Reshaping an antibody interface against Evasin P1183

The starting design is an antibody Fv modelled against Evasin P1183, a protein from the tick Amblyomma triste.

Target sequence: EAPKDDFEYDGGCPFVVLDNGTHVKPAGCSHLCNGAPETLDNIECYNVTEEVAKRMTPGIPYACWLGWCSKGECKRDNRTEVCYRGSEEE

Starting design: VH: QVQLVQSGAEVKKPGSSVKVSCKASGYTFTDYIIHWVRQAPGQGLEWIGVINPEFGKTAYNQKFKGRATITADKSTSTAYMELSSLRSEDTAVYYCARDPPPWPFGPPYFDVWGQGTLVTVSS VL: QIQLTQSPSSLSASVGDRVTITCSASSSVLYFYWYQQKPGKAPKAWIYKTSTLASGVPSRFSGSGSGTDYTLTISSLQPEDFATYYCQQNDDNPLTFGGGTKVEIK

Structure prediction before any mutation:
Amino acid sequence: EAPKDDFEYDGGCPFVVLDNGTHVKPAGCSHLCNGAPETLDNIECYNVTEEVAKRMTPGIPYACWLGWCSKGECKRDNRTEVCYRGSEEE
Amino acid sequence: QVQLVQSGAEVKKPGSSVKVSCKASGYTFTDYIIHWVRQAPGQGLEWIGVINPEFGKTAYNQKFKGRATITADKSTSTAYMELSSLRSEDTAVYYCARDPPPWPFGPPYFDVWGQGTLVTVSS
Amino acid sequence: QIQLTQSPSSLSASVGDRVTITCSASSSVLYFYWYQQKPGKAPKAWIYKTSTLASGVPSRFSGSGSGTDYTLTISSLQPEDFATYYCQQNDDNPLTFGGGTKVEIK
Repeated sequence: EAPKDDFEYDGGCPFVVLDNGTHVKPAGCSHLCNGAPETLDNIECYNVTEEVAKRMTPGIPYACWLGWCSKGECKRDNRTEVCYRGSEEE
Repeated sequence: QVQLVQSGAEVKKPGSSVKVSCKASGYTFTDYIIHWVRQAPGQGLEWIGVINPEFGKTAYNQKFKGRATITADKSTSTAYMELSSLRSEDTAVYYCARDPPPWPFGPPYFDVWGQGTLVTVSS
Repeated sequence: QIQLTQSPSSLSASVGDRVTITCSASSSVLYFYWYQQKPGKAPKAWIYKTSTLASGVPSRFSGSGSGTDYTLTISSLQPEDFATYYCQQNDDNPLTFGGGTKVEIK
């Protein structure tokens, strides 16, 4: 049974996000979806690649650099906040 | 020169508490998170917990939750780990170690360690 | 908690030998980390992201693996490589380490 292997996504594939305890923001501003590039523009982001974000330890209060997406790149703007891969621990 | 310098060795009685300090220099203290790890004599390494010093957020190994308290003082660039209700099996060298922020290209690892603080718990 | 079983716990080898240390996780992890520790000193970061050498680590060291099974290999053992090596996972809280492999001169 192939299930529910319908991985259709409106507008593409979901981006990896990190959580600051109240909101989620994308990790970086570009990725591949079924081999095709997808990018984000003009939204707040974490200055970290999607690959690195996937390797963060869940529940650890990392010091995460913020920025804004511009042409698929997260442009850092000198802000820092706590962010988590998944929910914060306690 | 990036350094983590820890407080000196301590001898404690069972049931008491110890507070180990870890003073950072040579980098922006609040840009890195600080982990605490211990090593009993002749044994391996055991993670205790971590603090984000900018915001005071912590996470703990469940084994130590309720006994360990990790804090940081931004004004002195110093992290602290306090362990209460000490037992003889808490005899160990206690290390602080910093963990780089997530970078665009590299995952965190413990890149700089303090020299270690021996805590001996004996009756 | 992800348990790491490191083997062997110790080994004796001669300068020039190829040495392989293994580490098995109780569940699949994304990456492993390796630390070198010499007596009386703090551990040093040695290999991160399973296979990337930390700054200053000689190219005779390599790391590999995926899923639950990971290795550290020294292609030609040198006198300065006699130490204890620890594997580590950071895939889940608590972060855990293997029991260590002490590499001794034969």

Every structure and binding outcome here is computed, not measured. Numbering is sequential along each chain. Antibody residues carry the label VH or VL, and unlabelled residues belong to the target.

The Fv sits over a target loop running from Met56 to Pro61 and the strand that follows. VH Trp47 and VH Val50 cover Ile60, VH Asn52 hydrogen-bonds to the backbone of Pro61 and Tyr62, and VH Phe55 rests on Glu81 and Val82. VH Ile33 and the proline-rich CDR-H3 loop meet Tyr62. The light chain touches Thr57 and the helical residues Lys54 and Arg55, bringing VL Lys49 close to the like charge of that arginine.

The first mutant, VH P104V with VL L30Q, is predicted to engage the target about as strongly as the starting design. VH Val104 touches Thr49 but loses the proline's backbone hydrogen bond there and its contact with Asn47, while VL Gln30 only grazes Lys54. New packing by VH Trp103 may compensate. Neither mutation is kept.

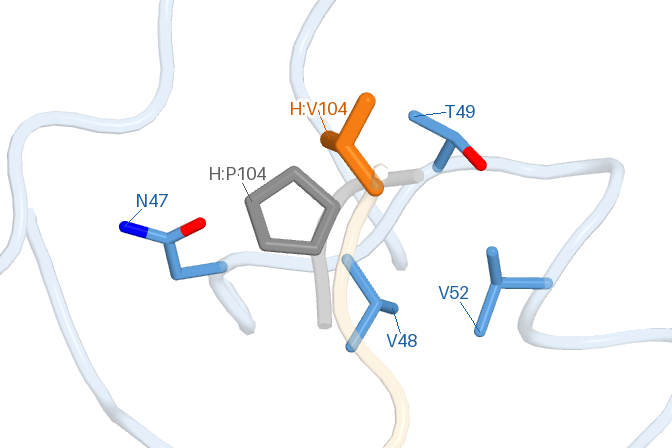
VH P104V near Asn47, Val48, Thr49 and Val52, with the old side chain gray, the new one orange and target residues blue. In every panel, a dashed line is a polar contact in that particular model; a bond that most other predictions lack is treated as absent in the text.

With VH P101L, VH P104L and VL L30K, the modelled interface is far worse than at the start. VH Leu101 retains Ala63 but loses Trp65, and the other two new residues find no steady partner. The pose shifts, and VH Asn52 loses its bond to Tyr62. Removing two prolines may loosen CDR-H3, though the lysine could share the blame.

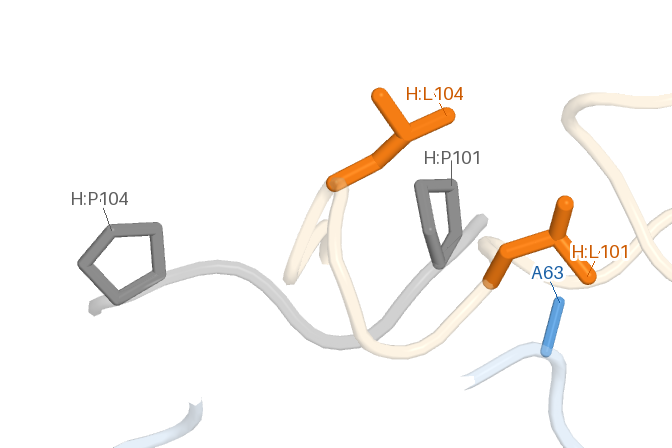
VH P104L and VH P101L with Ala63, the old binder overlaid on the new pose.

The computed verdict on VH A59M with VL N93Y is much weaker binding. Both original residues brush the loop around Ile60, and the mutant cannot be placed reliably on the target. The larger side chains may not fit there.

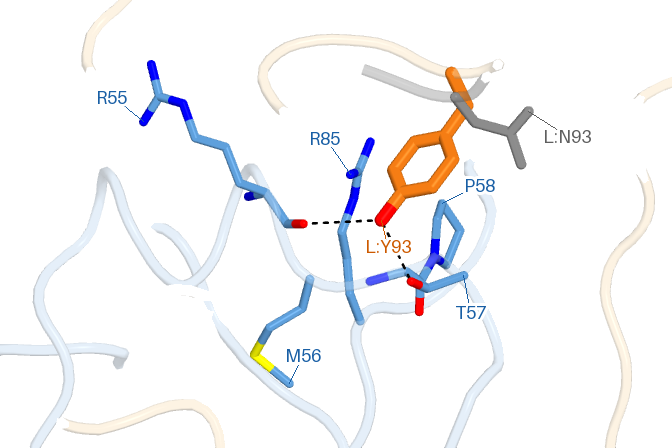
VL N93Y with Arg55, Met56, Thr57 and Pro58, the old binder overlaid on the new pose.

The model suggests that VH I33F with VH G106F leaves affinity far lower. VH Ile33 originally lies against Tyr62, and VH Gly106 skims Val52. Two added rings could crowd the interface, but the new pose is too uncertain to confirm this.

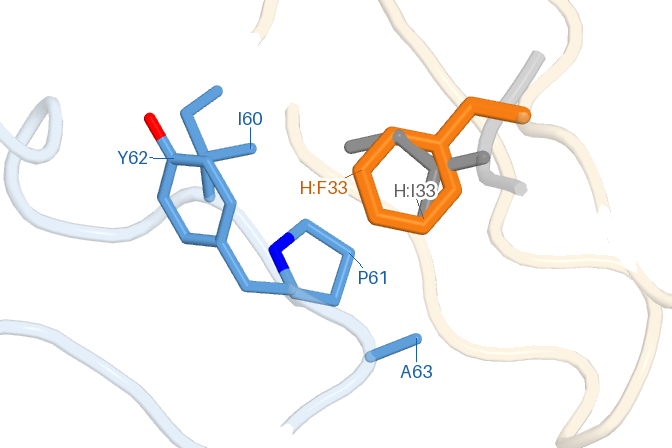
VH I33F near Ile60, Pro61, Tyr62 and Ala63.

The VH P104G, VL L30D mutant is expected to bind about as well as the starting design. VH Gly104 gives up Asn47 and Thr49, and VL Asp30 leaves Lys54 for a faint contact with Arg85. VH Trp103 gains a hydrogen bond to the Ala63 backbone, perhaps offsetting the losses. The pair is set aside.

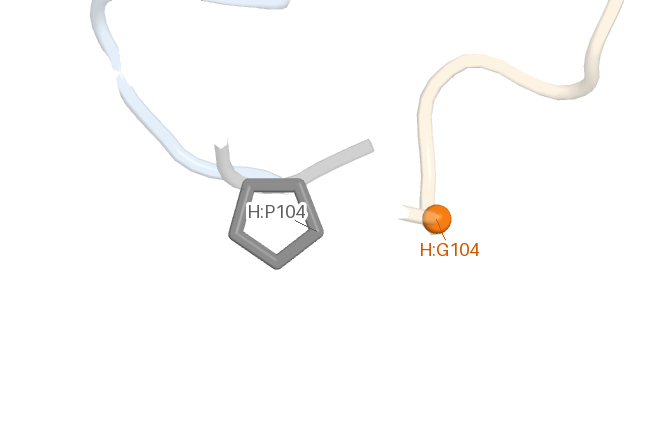
VH P104G, the old binder overlaid on the new pose, with no target residue near enough to draw.

For VH F55S, VH P102Q and VH F105H, the predicted interface is far worse. The mutations remove the ring lying on Glu81 and Val82, the proline against Met56 and Tyr62, and a ring that brushes Val52. No dependable pose emerges, plausibly because two nonpolar supports go at once.

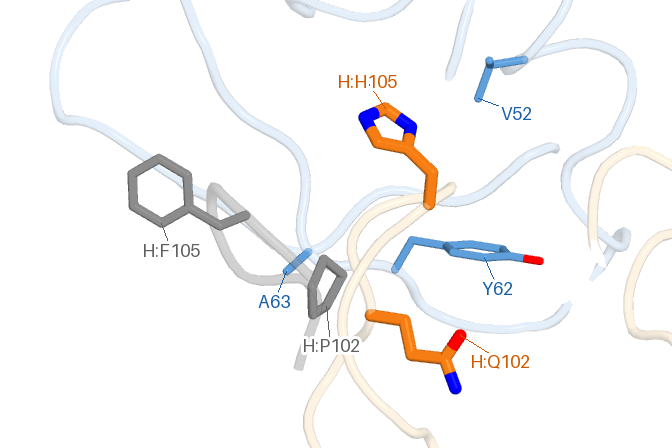
VH P102Q and VH F105H with Val52, Tyr62 and Ala63, the old binder overlaid on the new pose.

With VH N52L, VL N90D and VL N93V, predicted binding improves. VH Leu52 exchanges the asparagine's hydrogen bonds for broader packing across Pro61, Tyr62, Ala63 and Val82. VL Val93 settles on Gly59 and Ile60, where asparagine made only glancing contact with the loop, and VL Asp90 preserves the backbone hydrogen bond to Thr57. This largely nonpolar patch seems to suit aliphatic side chains, although no single mutation can be credited. All three are kept, making this the best design so far.

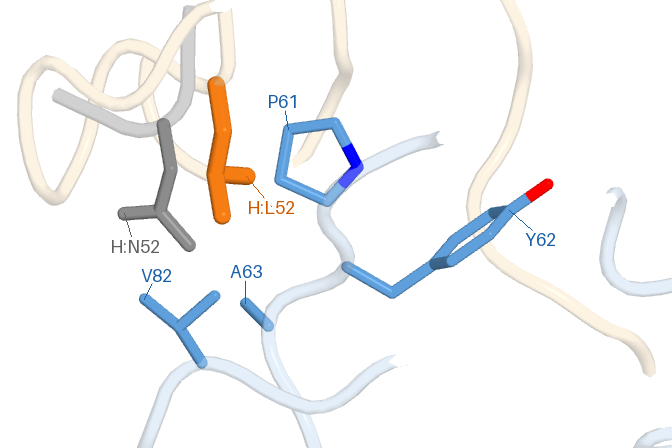
VH N52L near Pro61, Tyr62, Ala63 and Val82.

Adding VH T58N and VH P108T leaves modelled affinity about where it was. VH residue 58 grazes Pro61 before and after, and VH Thr108 adds only a light touch on Tyr62 to the proline's on Arg55. Such marginal contacts fit the result, and neither mutation is retained.

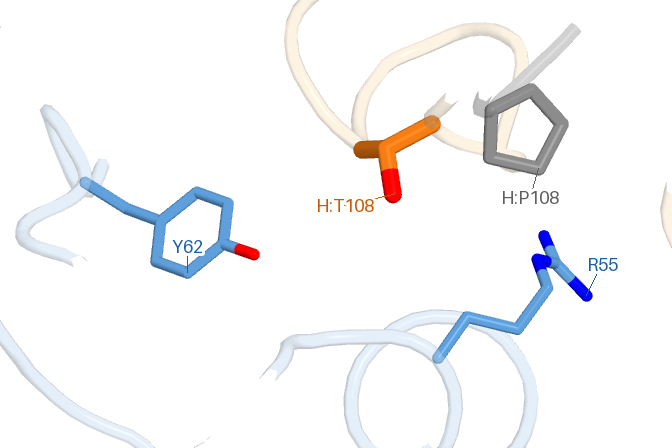
VH P108T near Arg55 and Tyr62.

The mutant carrying VH G106A, VH P107D and VH P108N is predicted to engage about as strongly as the best design so far. This stretch previously made almost no contact. Now VH Ala106 meets Met56 and forms a backbone hydrogen bond to Tyr62, VH Asp107 makes a salt bridge with Arg55, and VH Asn108 hydrogen-bonds to Thr57 and Tyr62. These contacts do not explain the lack of gain, though losing two rigid prolines may carry a cost. The mutant is not adopted.

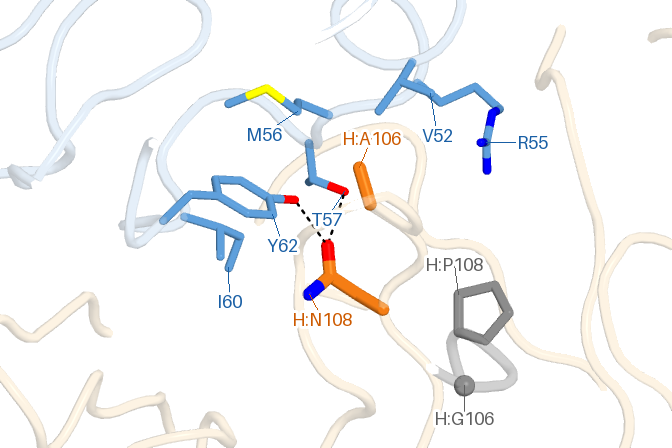
VH P108N and VH G106A with Arg55, Met56, Thr57, Ile60 and Tyr62, the old binder overlaid on the new pose.

The computed interface for VH W103I, VH F105S and VL L30D is likely equal to that of the best design so far. Where tryptophan only brushed Val52, VH Ile103 lies against Val48, Cys64 and Trp65. VH Ser105 gains a backbone hydrogen bond to Arg55, but VL Asp30 loses the leucine's contact with Lys54. The effects may cancel, and the set is not kept.

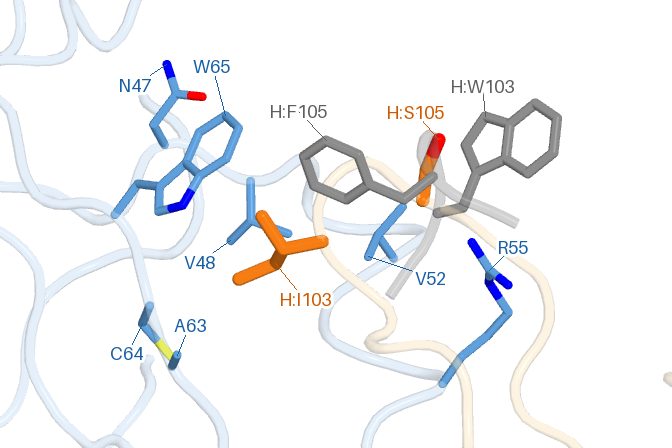
VH W103I and VH F105S with Val48, Val52, Arg55, Cys64 and Trp65, the old binder overlaid on the new pose.

The verdict on VH I33L, VH L52F and VL F32M is a large fall in predicted binding. VH Leu33 loses Tyr62, VH Phe52 loses Val82, and the pose shifts. VL residue 32 has no steady target contact in either form, so any effect from it is probably indirect. Both mutants that replace VH Ile33 fare badly, hinting that its shape matters, but neither isolates it.

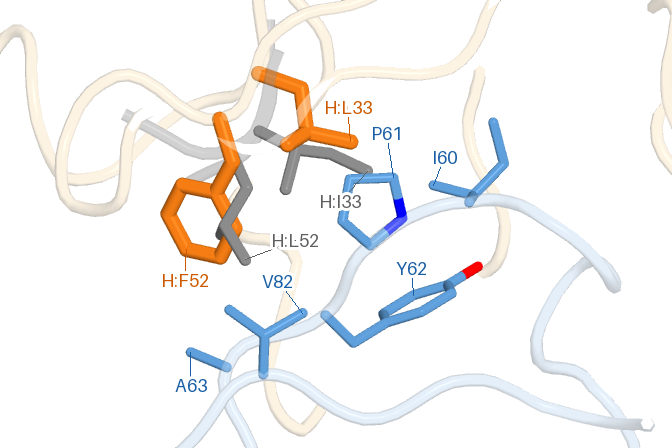
VH L52F and VH I33L near Ile60, Pro61, Tyr62, Ala63 and Val82.

The model suggests that VH F55H with VH P108E lowers affinity. VH Phe55 spans Ala63, Thr80, Glu81 and Val82, whereas the smaller, more polar histidine holds only Glu81. VH Glu108 fails to pair with Arg55, which the proline grazed. The shrunken footprint at VH position 55 is a plausible cause.

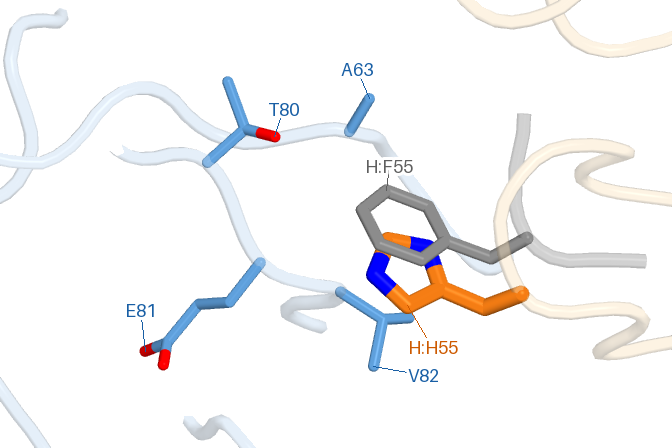
VH F55H near Ala63, Thr80, Glu81 and Val82.

The VH F105V, VL L95S mutant is expected to bind less strongly than the best design so far. VH Val105 brushes Arg55 where phenylalanine had no steady partner, and VL Ser95 loses a faint contact with Thr57. These small changes do not explain the decline. The original side chains might help support the antibody's own loops.

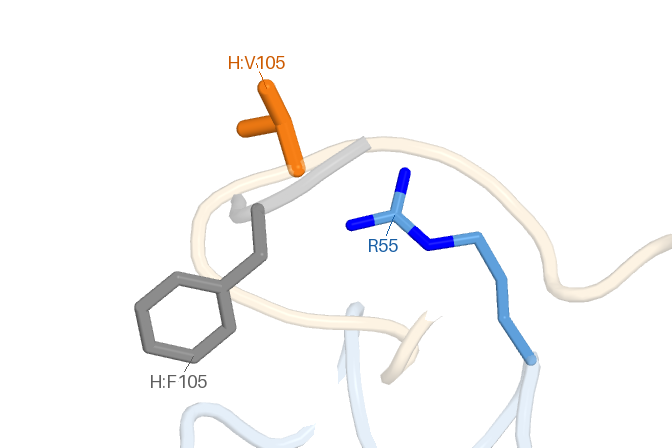
VH F105V with Arg55, the old binder overlaid on the new pose.

With VH P108N and VL D92R, the predicted interface is better than that of the best design so far. VH Asn108 turns the proline's glancing contact with Arg55 into a hydrogen bond to its backbone, a role well suited to an amide. VL Arg92, like the aspartate, only skims Thr57 and Pro58. Elsewhere, VH Val50 regains Ile60 and VH Pro101 meets Tyr62. The new bond may help, but the charge reversal could also matter, especially as VH P108N brought no gain in its earlier combination. Both mutations are carried forward.

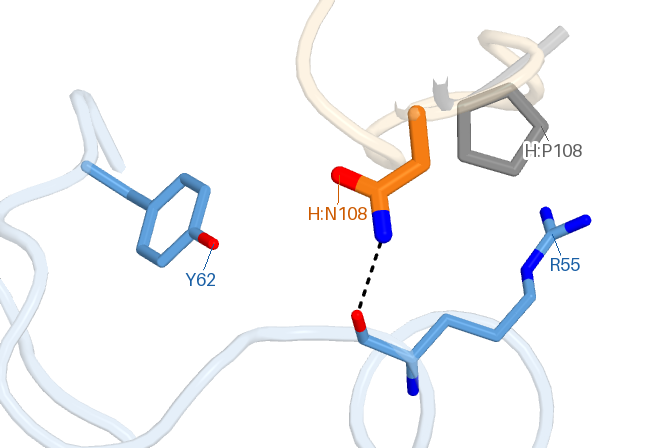
VH P108N near Arg55 and Tyr62.

For VH W103I with VH P107D, computed binding improves slightly. In the best design so far, VH Trp103 bonds to the Asn47 backbone and touches Asn47, Val48, Val52 and Trp65. Isoleucine instead fits against nonpolar Val48 and Met56. VH Asp107 forms a salt bridge with Arg55 where proline had no steady contact, while VH Asn108 loses its bond to that residue's backbone. Each mutation appeared earlier in a neutral mutant, so the small benefit probably depends on context. Both are kept.

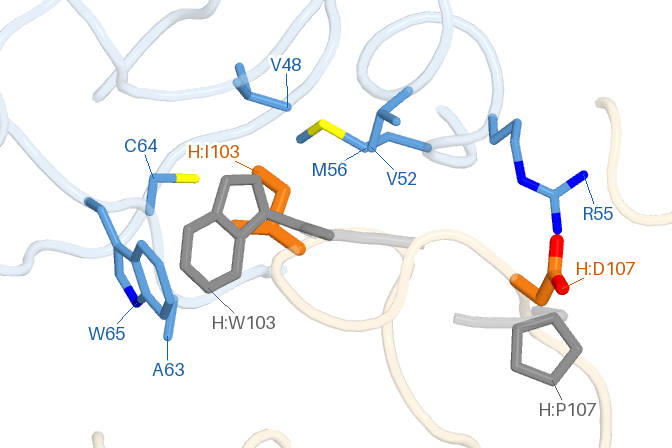
VH W103I and VH P107D near Val48, Val52, Arg55, Met56 and Trp65.

According to the model, VH E54L, VH G106A and VL L30D leave affinity essentially unchanged. VH residue 54 still grazes Ala63 and Thr80, and VH Ala106 keeps the glycine's backbone hydrogen bond to Arg55. VL Asp30 trades a faint contact with Lys54 for one with Arg85. The new side chains add little and are not retained.

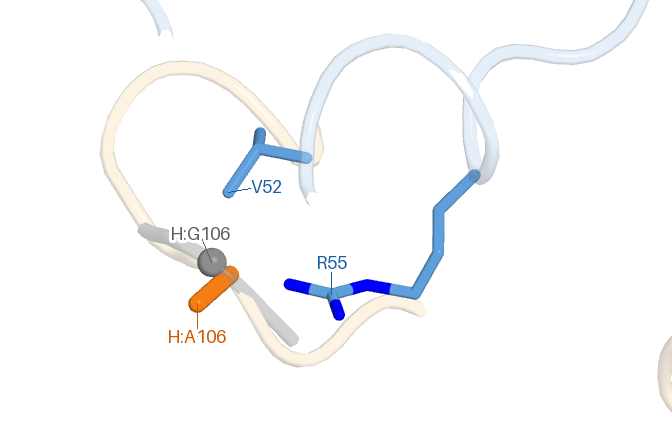
VH G106A near Val52 and Arg55.

The VH P101G, VL L30D mutant is predicted to hold the target about as firmly as the best design so far. Without the proline ring, VH Gly101 scarcely reaches Tyr62, and VL Asp30 again drifts from Lys54 toward Arg85. VH Asn108 recovers its bond to the Arg55 backbone, possibly balancing the lost packing. The pair is not kept.

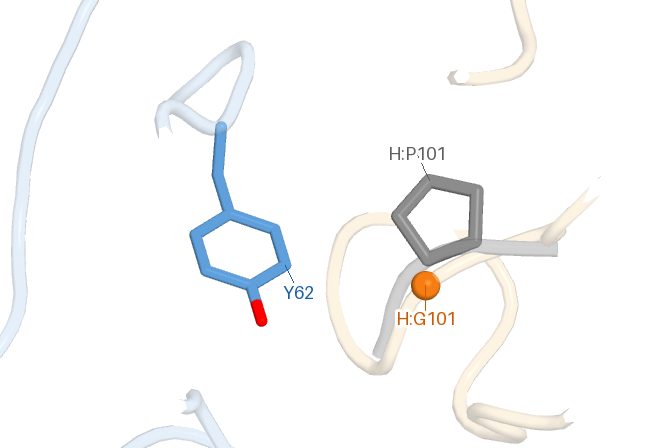
VH P101G near Tyr62.

For VH P102Q, VL R92N and VL V93I, the modelled interface is worse. VH Pro102 lies against Arg55, Met56 and Tyr62, while glutamine keeps only Tyr62, albeit with a hydrogen bond. VL Asn92 stays peripheral, and VL Ile93 adds Gly59 to the valine's contact with Ile60. The new bond may be a poor exchange for the proline's packing and rigidity, though the other mutations could contribute.

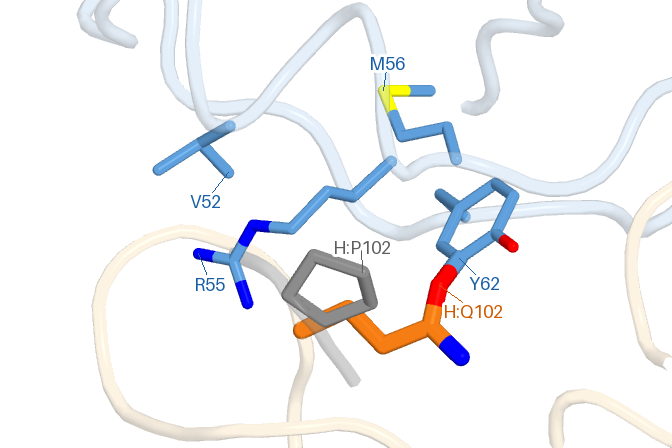
VH P102Q near Val52, Arg55, Met56 and Tyr62.

With VH E54L and VH F105S, predicted binding worsens. VH Leu54 skims Ala63 and Thr80 as the glutamate did, and VH Ser105 brushes Val52 where the ring had no steady partner. Nearby, VH Pro101 loses Tyr62 and VH Pro102 loses Arg55, so CDR-H3 may sit less well, despite new salt bridges from VH Lys57 and VH Lys65 to the target's acidic tail. Both mutations occurred in neutral mutants, so neither is clearly responsible.

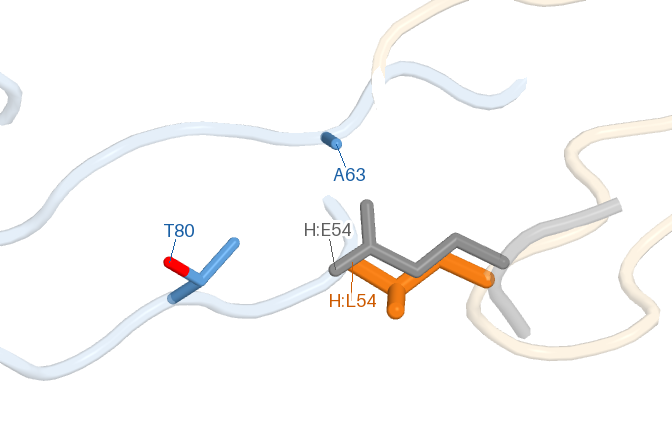
VH E54L near Ala63 and Thr80.

The best design overall carries N52L, W103I, P107D and P108N in VH, and N90D, D92R and N93V in VL. Its interface is modelled with confidence, and its predicted binding is far better than that of the starting design.

Final design: VH: QVQLVQSGAEVKKPGSSVKVSCKASGYTFTDYIIHWVRQAPGQGLEWIGVILPEFGKTAYNQKFKGRATITADKSTSTAYMELSSLRSEDTAVYYCARDPPPIPFGDNYFDVWGQGTLVTVSS VL: QIQLTQSPSSLSASVGDRVTITCSASSSVLYFYWYQQKPGKAPKAWIYKTSTLASGVPSRFSGSGSGTDYTLTISSLQPEDFATYYCQQDDRVPLTFGGGTKVEIK

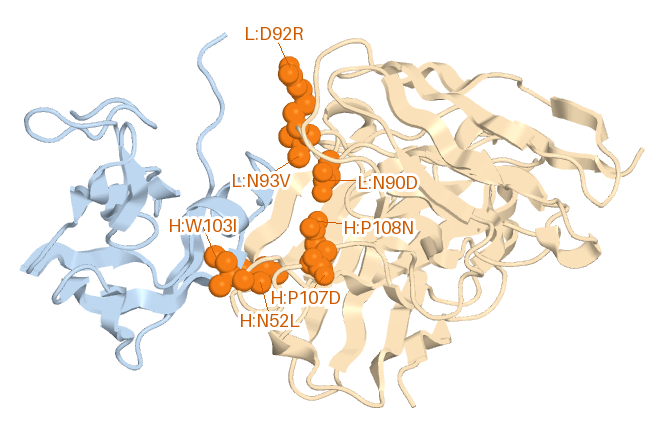
The final complex, with the target pale blue, the binder pale orange and the side chains that differ from the start as orange spheres.

The predictions favor nonpolar cover over the target from Ile60 to Ala63. VH Val50, VL Val93 and VL Leu95 surround Ile60, VH Leu52 lies along Pro61 to Ala63, and the aromatic VH Phe55 extends the cover to Thr80, Glu81 and Val82. In CDR-H3, they favor a proline at VH 102 against Met56 and Tyr62, and a hydrophobic residue at VH 103 beside Val48.

The favored polar contacts center on Arg55, which takes a salt bridge from VH Asp107 and hydrogen bonds from VH Asn108 and the backbone of VH Gly106. The backbone of VL Asp90 holds Thr57. Changes at VL 30 and VH 104 bring no predicted gain in the combinations tried.

Because the mutations came in groups, the cautions are inferences. The predictions argue against replacing VH Ile33, adding aromatic bulk at VH 52, VH 106 or VL 93, and putting polar residues at VH 55, VH 102 or VL 95. Extra hydrogen bonds and salt bridges do not by themselves ensure better predicted binding, particularly when existing packing is lost.